Designing a minibinder for archaeal ribonuclease P protein component 1

A protein surface that mixes hydrophobic side chains, charged groups and exposed backbone poses a chemical problem: a binder must cover the nonpolar parts while compensating the polar ones for the water they lose. Ribonuclease P protein component 1 from Methanosarcina acetivorans presents such a site, spread over loops, strands and helices.

Target sequence: MRSKVEILPSNLIFHELIGLEIKVINSTNPSLTGIRGRVINETKNMLVVENSQSRELKIPKADSEFLFRIPAELSEKGRRSDTFVKIQGNLLLSQPENRIKNIKKLRKWG

Starting design, a helical minibinder of 86 residues: NKKREKELKELRRIIQKIQKPFKKQAKKRVKKGKLSPDEIYAIYREFKREMREVLREFEENPKMTKEDAIKEFLKLFKKYLKKILQ

Computed backbone of the complex, before any changes:
């Protein structure tokens, strides 16, 4: 189905993440905490972010918590300010089309 | 079916080849100040999403050929390229 779907906090994990700004707010690897940038690519296990100095950083999705900025233009209520959403990185594993399977798996035993 | 799975893998590779020059053009437009990064990446996210929908249709519809899917990819590329070059 080729319908346009607005990015919302409730459906963020099912969207392409490319282009969204992020910050690592918690991590089991403390050297990752505080890293921020724009997602320029993702793989099954990694986010690739470009920081303010145009350097590409590969950040594991697992074992980190990410703060995502949803720009006001992508919010459903029009003139609202940017929305910030905290997401546990384990929920972001795999490409978007496969994340529904991962979430059902985690909830079923979890 | 193994032939179908091989075609699907090839289609995924073709998507990567199409998206690379698109992304390069998008960065150029941002660098020239024509569109904001948020605007360009919103267009790019929709482009990727629609291409994935073509892949899903290919997986679910045995009558859809690999060539049909490639034709749809090229239509989407032209559509979204126009949006970033406006």
């Amino acid at each position: 189905m080729r319908s346009k779907v607005e990015i919302l906090p409730s459906n963020l994990i099912f969207h392409e993440l490319i282009g969204l700004e992020i910050k690592v707010i918690n991590s089991t690897n403390p050297s990752l905490t505080g890293i921020r940038g724009r997602v320029i690519n993702e793989t099954k296990n990694m986010l690739v972010v470009e920081n303010s100095q145009s350097r590409e950083l590969k950040i594991p999705k697992a074992d980190s918590e990410f703060l995502f900025r949803i720009p006001a233009e992508l919010s459903e209520k029009g003139r609202r300010s940017d929305t910030f959403v905290k997401i546990q990185g384990n929920l972001l594993l795999s490409q978007p089309e496969n994340r529904i399977k991962n979430i059902k798996k985690l909830r079923k035993w979890g | 079916n193994k032939k179908r799975e091989k075609e699907l893998k090839e289609l995924r590779r073709i998507i990567q080849k199409i998206q690379k020059p698109f992304k390069k053009q998008a960065k150029k437009r941002v660098k020239k100040g024509k569109l904001s990064p948020d605007e360009i990446y919103a267009i790019y996210r929709e482009f990727k999403r629609e291409m994935r929908e073509v892949l899903r249709e290919f997986e679910e519809n045995p009558k859809m050929t690999k060539e049909d899917a490639i034709k749809e990819f090229l239509k989407l590329f032209k559509k979204y390229l126009k949006k970033i070059l406006q």

Each candidate was made from the best design so far and compared with it, and all replacements were in the binder. Structures and outcomes were computed rather than measured, with each effect judged by how a predictive model rated one interface against another.

1. Q19K and R52E greatly reduced predicted binding. In the starting design, binder R52 had formed a salt bridge with target E16 and lain against target P96 and E97, while binder Q19 had no lasting contact. A carboxylate between two target glutamates would plausibly be repelled, although the model could not place this candidate reliably.

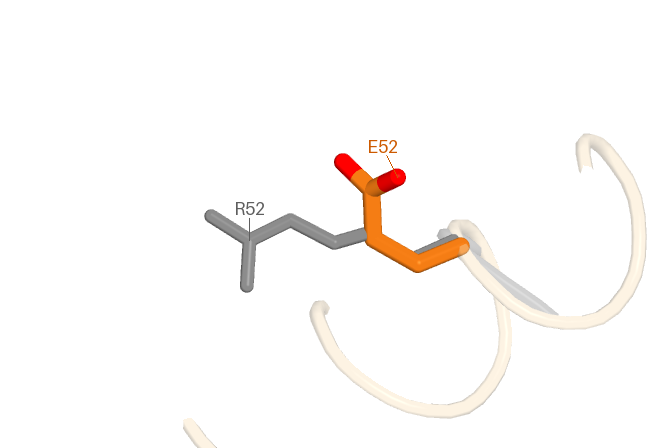
R52E, with the old binder laid onto the new pose; close-ups show the old side chain in gray, the new one in orange and any target residues in blue. Each close-up shows one of several predicted models, with close polar atoms joined by dashes; the text goes by what most predictions agree on, which may be fewer bonds.

2. With R45T and E53W, predicted affinity was far lower. Binder R45 had rested on target E16 and I18 and hydrogen-bonded to the I18 backbone, whereas binder E53 had only grazed target M1. No dependable pose emerged, perhaps because threonine was too short to reach that backbone.

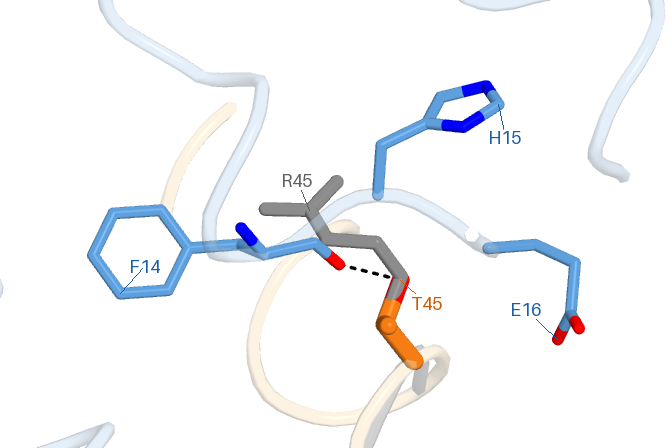
R45T near target F14, H15 and E16, with the old binder laid onto the new pose.

3. R45Y and E46W were predicted to be very harmful. They replaced both the arginine that bonded to the target I18 backbone and a glutamate that leaned on target K4. The new arrangement was uncertain, but aromatic bulk appeared a poor substitute for those side chains.

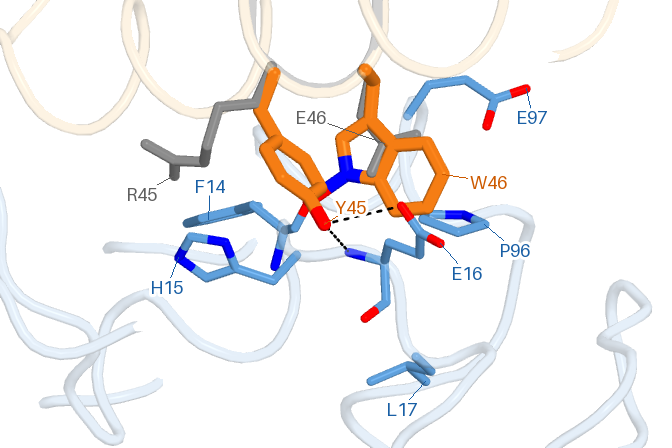
R45Y and E46W near target H15, E16, P96 and E97, with the old binder superimposed.

4. The candidate carrying R52G, E57Y and E72W was much less likely to bind, by the model, and had no well-defined pose. Of the replaced residues, only R52 had steadily touched the target. Glycine was therefore the likeliest cause, since it offers no side chain to cover target P96 and E97 and tends to destabilize helices.

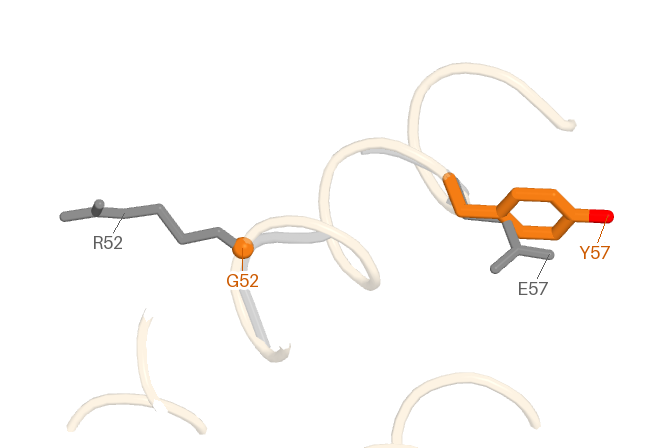
R52G and E57Y, with the old binder laid onto the new pose.

5. After Y41M and R49H, predicted affinity decreased sharply. Binder Y41 had covered target I18, G19 and R38, while binder R49 merely brushed the target's N terminus. Loss of the flat aromatic ring was the more plausible explanation, though no trustworthy pose was available to support it.

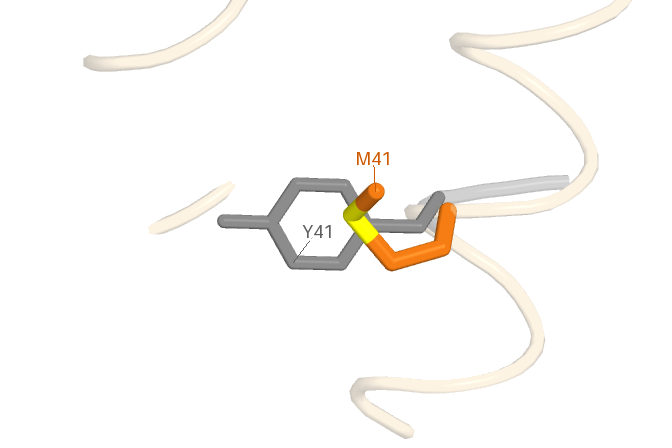
Y41M, with the old binder laid onto the new pose.

6. R45S, K48D and E50D left predicted binding much reduced and the pose unresolved. Binder K48 had paired with target E16, so aspartate reversed a complementary charge, while serine presumably fell short of the backbone that binder R45 had reached. Binder E50 had scarcely met target R2.

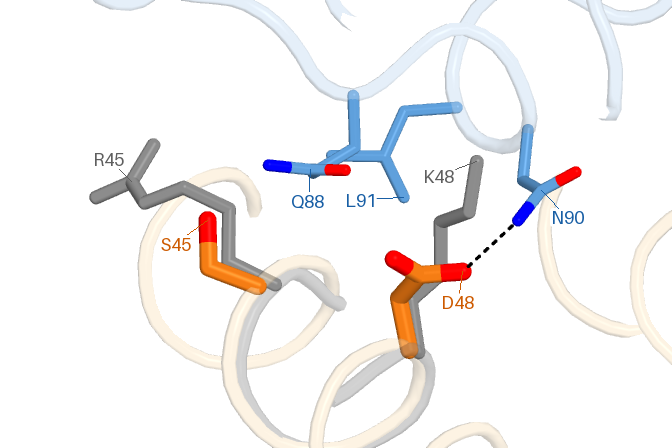
R45S and K48D near target Q88, N90 and L91, with the old binder superimposed.

7. R45L, E57W and E72Q gave far lower predicted affinity, with no reliable placement. Neither binder glutamate had held a steady contact, which pointed to position 45. Leucine might pack against target I18, but its side chain cannot donate a hydrogen bond to the backbone there.

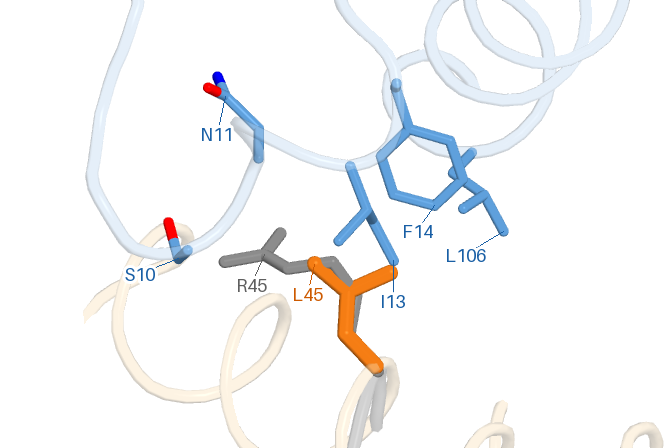
R45L near target N11, I13, F14 and L106, with the old binder superimposed.

8. E39H with R45H was predicted to be strongly harmful. Binder E39 had sat near the like charge of target E73, so removing it might have offered some relief. The pose was doubtful, but any such benefit was probably outweighed by giving up arginine's reach and dependable charge at position 45.

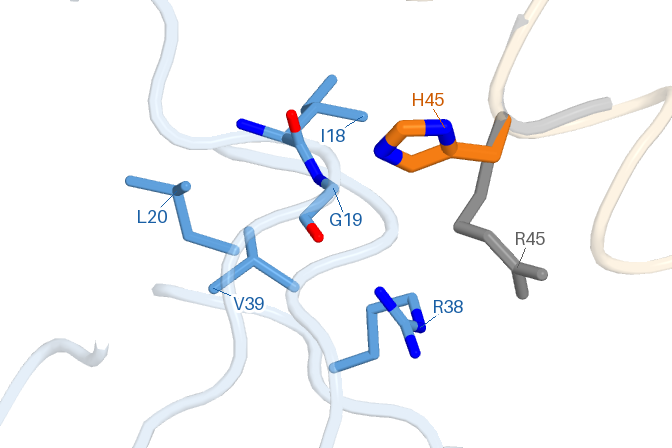
R45H near target I18, G19, L20 and R38, with the old binder superimposed.

9. K23R, Q25I and K48H greatly improved predicted binding. Binder position 23 exchanged a hydrogen bond to the target I40 backbone for packing on I40 and a salt bridge with target E56. Binder H48 stayed against target I18 but lost lysine's bridge to target E16, and binder I25 made no steady contact. Elsewhere, binder Q16, K27 and Y41 gained polar contacts with target N41, E56 and E50, respectively, while binder D38 left target E21, R69 and P71. A better fit along the target's strands may explain the gain, although no replacement was isolated. This became the best design so far.

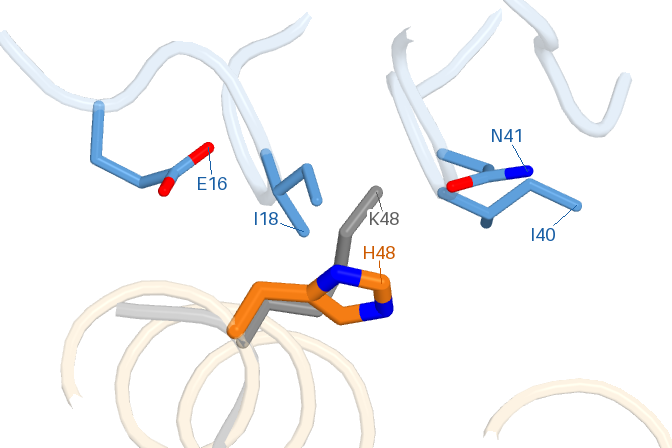
K48H near target E16, I18, I40 and N41, with the old binder superimposed.

10. Q16L, R45W and E59N made the binder far less likely to bind, by the model, which found no convincing pose. Binder R45 had hydrogen-bonded to the backbone of target E16 and I18, and binder Q16 to target N41. Disrupting these bonds probably cost more than was gained by removing the charge of binder E59 beside target E97.

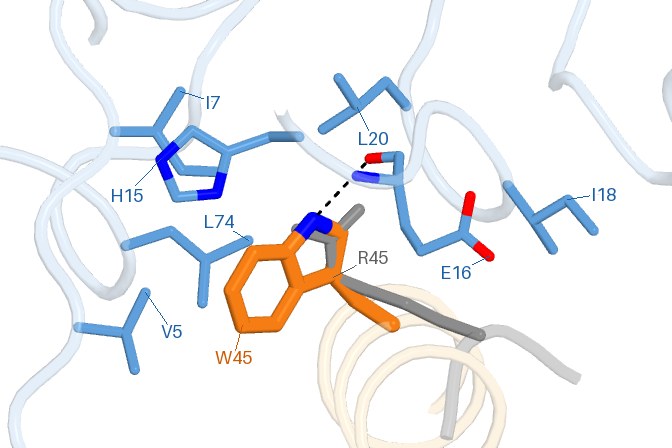
R45W among target H15, E16, I18, L20 and L74.

11. R56L and E67K left predicted binding essentially unchanged. Binder R56 had hydrogen-bonded to the backbone of target E97 and I100, whereas leucine lay against target E97 and K101, so packing may have compensated for the lost bonds. Binder position 67 had no steady contact in either form. The pair was not retained.

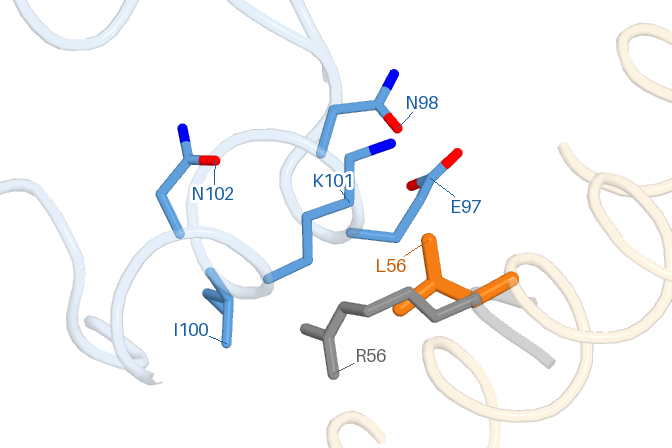
R56L beside target E97, I100 and K101.

12. With R45G and E57K, predicted affinity decreased steeply and the pose became uncertain. Binder E57 had no regular partner, so the likely cause was removal of the arginine that held the target's E16 to I18 loop, perhaps compounded by glycine loosening the binder helix.

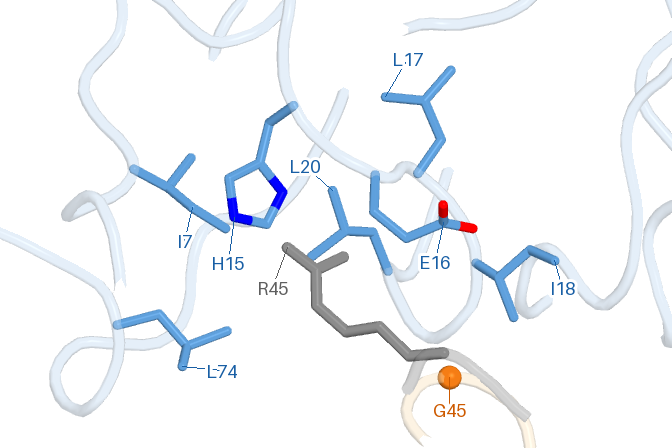
R45G beside target E16, L17 and I18.

13. K27R, R52N and R56D were predicted to be harmful. Binder R27 preserved the salt bridges to target E50 and E56, and binder D56 traded backbone hydrogen bonds for a bridge to target K104. Binder N52, however, touched only target E97, giving up E16, E42, P96 and I100. That reduced coverage was a reasonable, though unisolated, explanation.

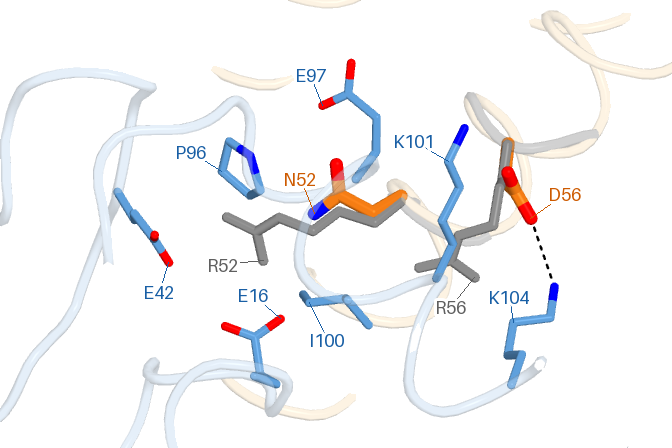
R52N and R56D near target E16, P96, E97, I100 and K104.

14. For H48V and E53Q, predicted affinity was lower. Valine still packed on target I18 and also met E16, but glutamine lost the salt bridge from binder E53 to target K104. Binder K27 also lost its bridge to target E56, suggesting that the added packing did not repay the weaker charge pairing.

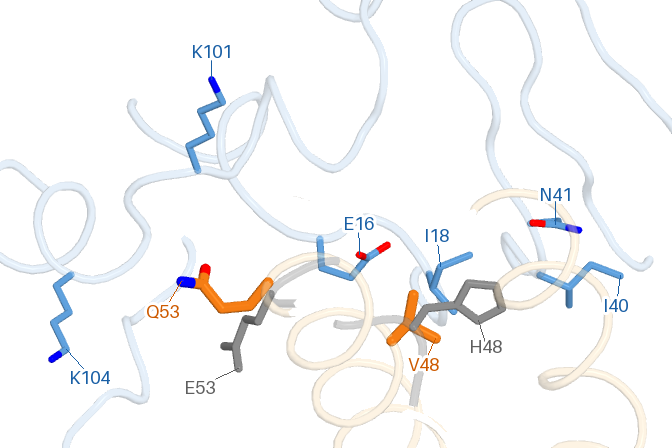
H48V and E53Q near target E16, I18, K101 and K104.

15. R56L and E59K increased predicted affinity. Leucine exchanged arginine's backbone hydrogen bonds for packing against target K101 and K104. Binder K59 removed an acid near target E97 and hydrogen-bonded to target N98, though it approached the positive target K101. Since R56L had appeared neutral alongside E67K, the lysine at 59 may have supplied the gain. Both replacements were carried forward.

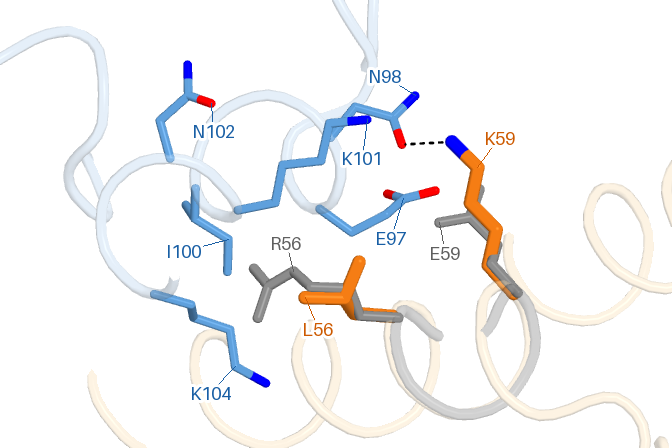
R56L and E59K near target E97, N98, K101 and K104.

16. I40K and K59E were predicted to be helpful. Binder I40 had made no steady contact, whereas lysine there formed a salt bridge with target E50. Restoring binder E59 gave up the bond to target N98 and exchanged a like-charge approach to target K101 for one to E97. The new bridge was thus the likelier source of the benefit, and this candidate became the best design so far.

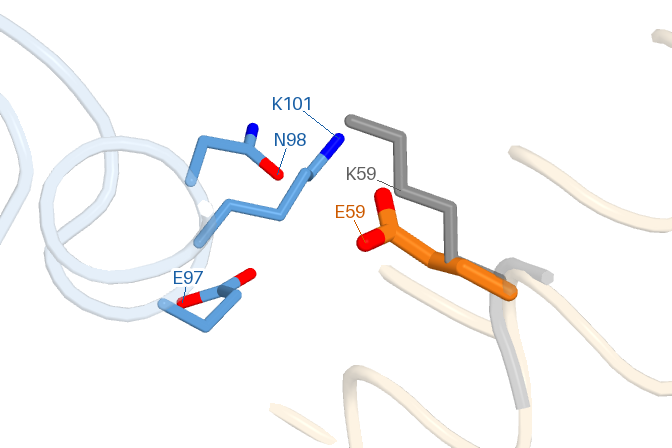
K59E beside target E97, N98 and K101.

17. R12Y and L56N reduced predicted binding. Binder R12 had hydrogen-bonded to target Q95 and paired with target E97; tyrosine bonded to the target E42 backbone instead. Binder N56 engaged target N102 in place of leucine's packing on E97 and K101. The pose shifted and binder R52 lost target E16 and P96, so the cost may have extended beyond the replaced positions.

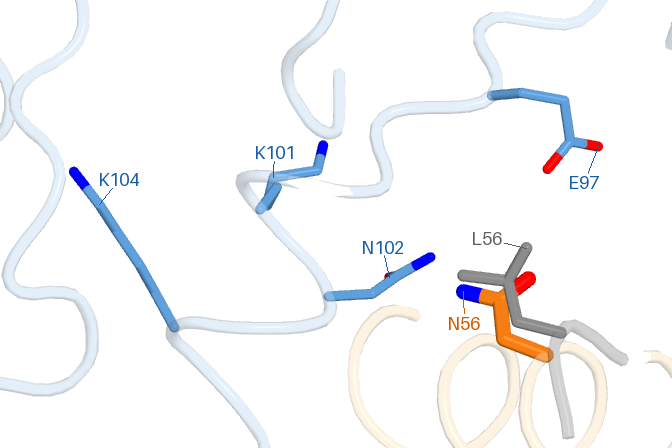
L56N near target E97, K101, N102 and K104.

18. With R23K and H48N, predicted affinity was slightly lower. Binder K23 kept the bridge to target E56 but no longer lay on target I40. Binder N48 kept target I18 but lost histidine's packing on target N41 and its hydrogen bond to the target I40 backbone. Partial preservation of both roles may explain the small effect.

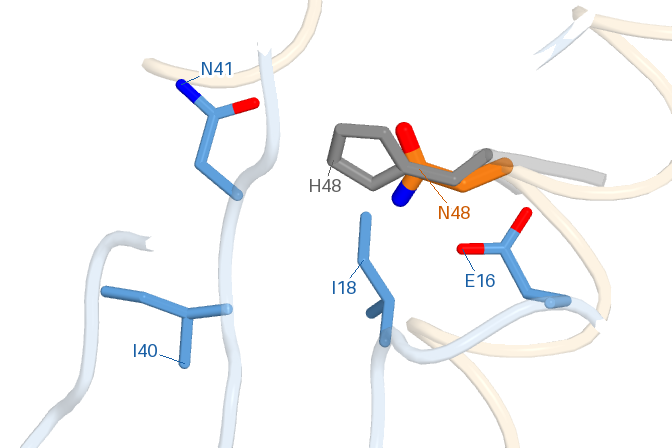
H48N among target E16, I18, I40 and N41.

19. R52L and L55I were predicted to be harmless, with no clear gain. Binder L52 lost the salt bridge to target E16 but still covered target P96, E97 and I100, while binder H48 picked up a hydrogen bond to target E16. Binder I55 touched target E97 as leucine had. In this setting, packing at position 52 seemed to matter more than charge. The pair was not adopted.

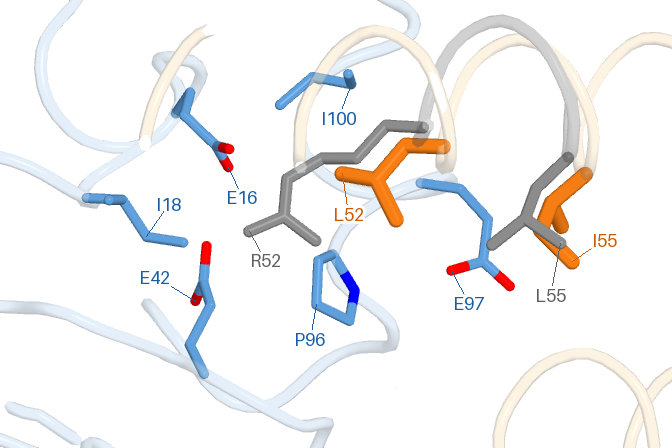
R52L and L55I near target E16, P96, E97 and I100.

The best design overall was candidate 16, which differed from the start by K23R, Q25I, I40K, K48H and R56L. Its predicted affinity was far higher than that of the starting design, and its interface was modelled with confidence.

Final sequence: NKKREKELKELRRIIQKIQKPFRKIAKKRVKKGKLSPDEKYAIYREFHREMREVLLEFEENPKMTKEDAIKEFLKLFKKYLKKILQ

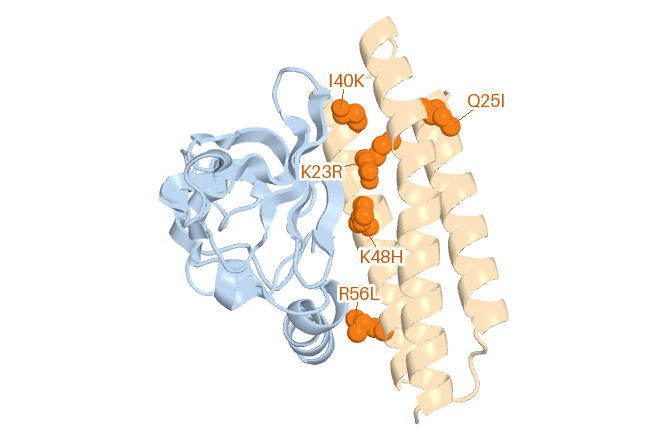
The whole final complex, with the target pale blue, the binder pale orange and the side chains that differ from the start as orange spheres.

The predictions favored a binder whose second helix held the target's E16 to I18 loop through an arginine at position 45, a long hydrogen-bond donor able to reach the backbone. Every candidate lacking it fared much worse, although each also carried other replacements. Nearby, the favored design used tyrosine at binder position 41 and histidine at 48, rings that combined packing with hydrogen bonding along the target's strands.

On one flank, the predictions favored positive side chains at binder positions 23, 27 and 40, facing target E50 and E56. On the other, they favored side chains with substantial aliphatic surface, arginine or leucine, at binder positions 52 and 56 against the target helix beginning at P96, supported by salt bridges from binder R12 to target E97 and from binder E53 to target K104. They argued against replacing binder R45 or Y41, putting short polar residues at binder positions 52 or 56, and placing acidic side chains opposite target E16.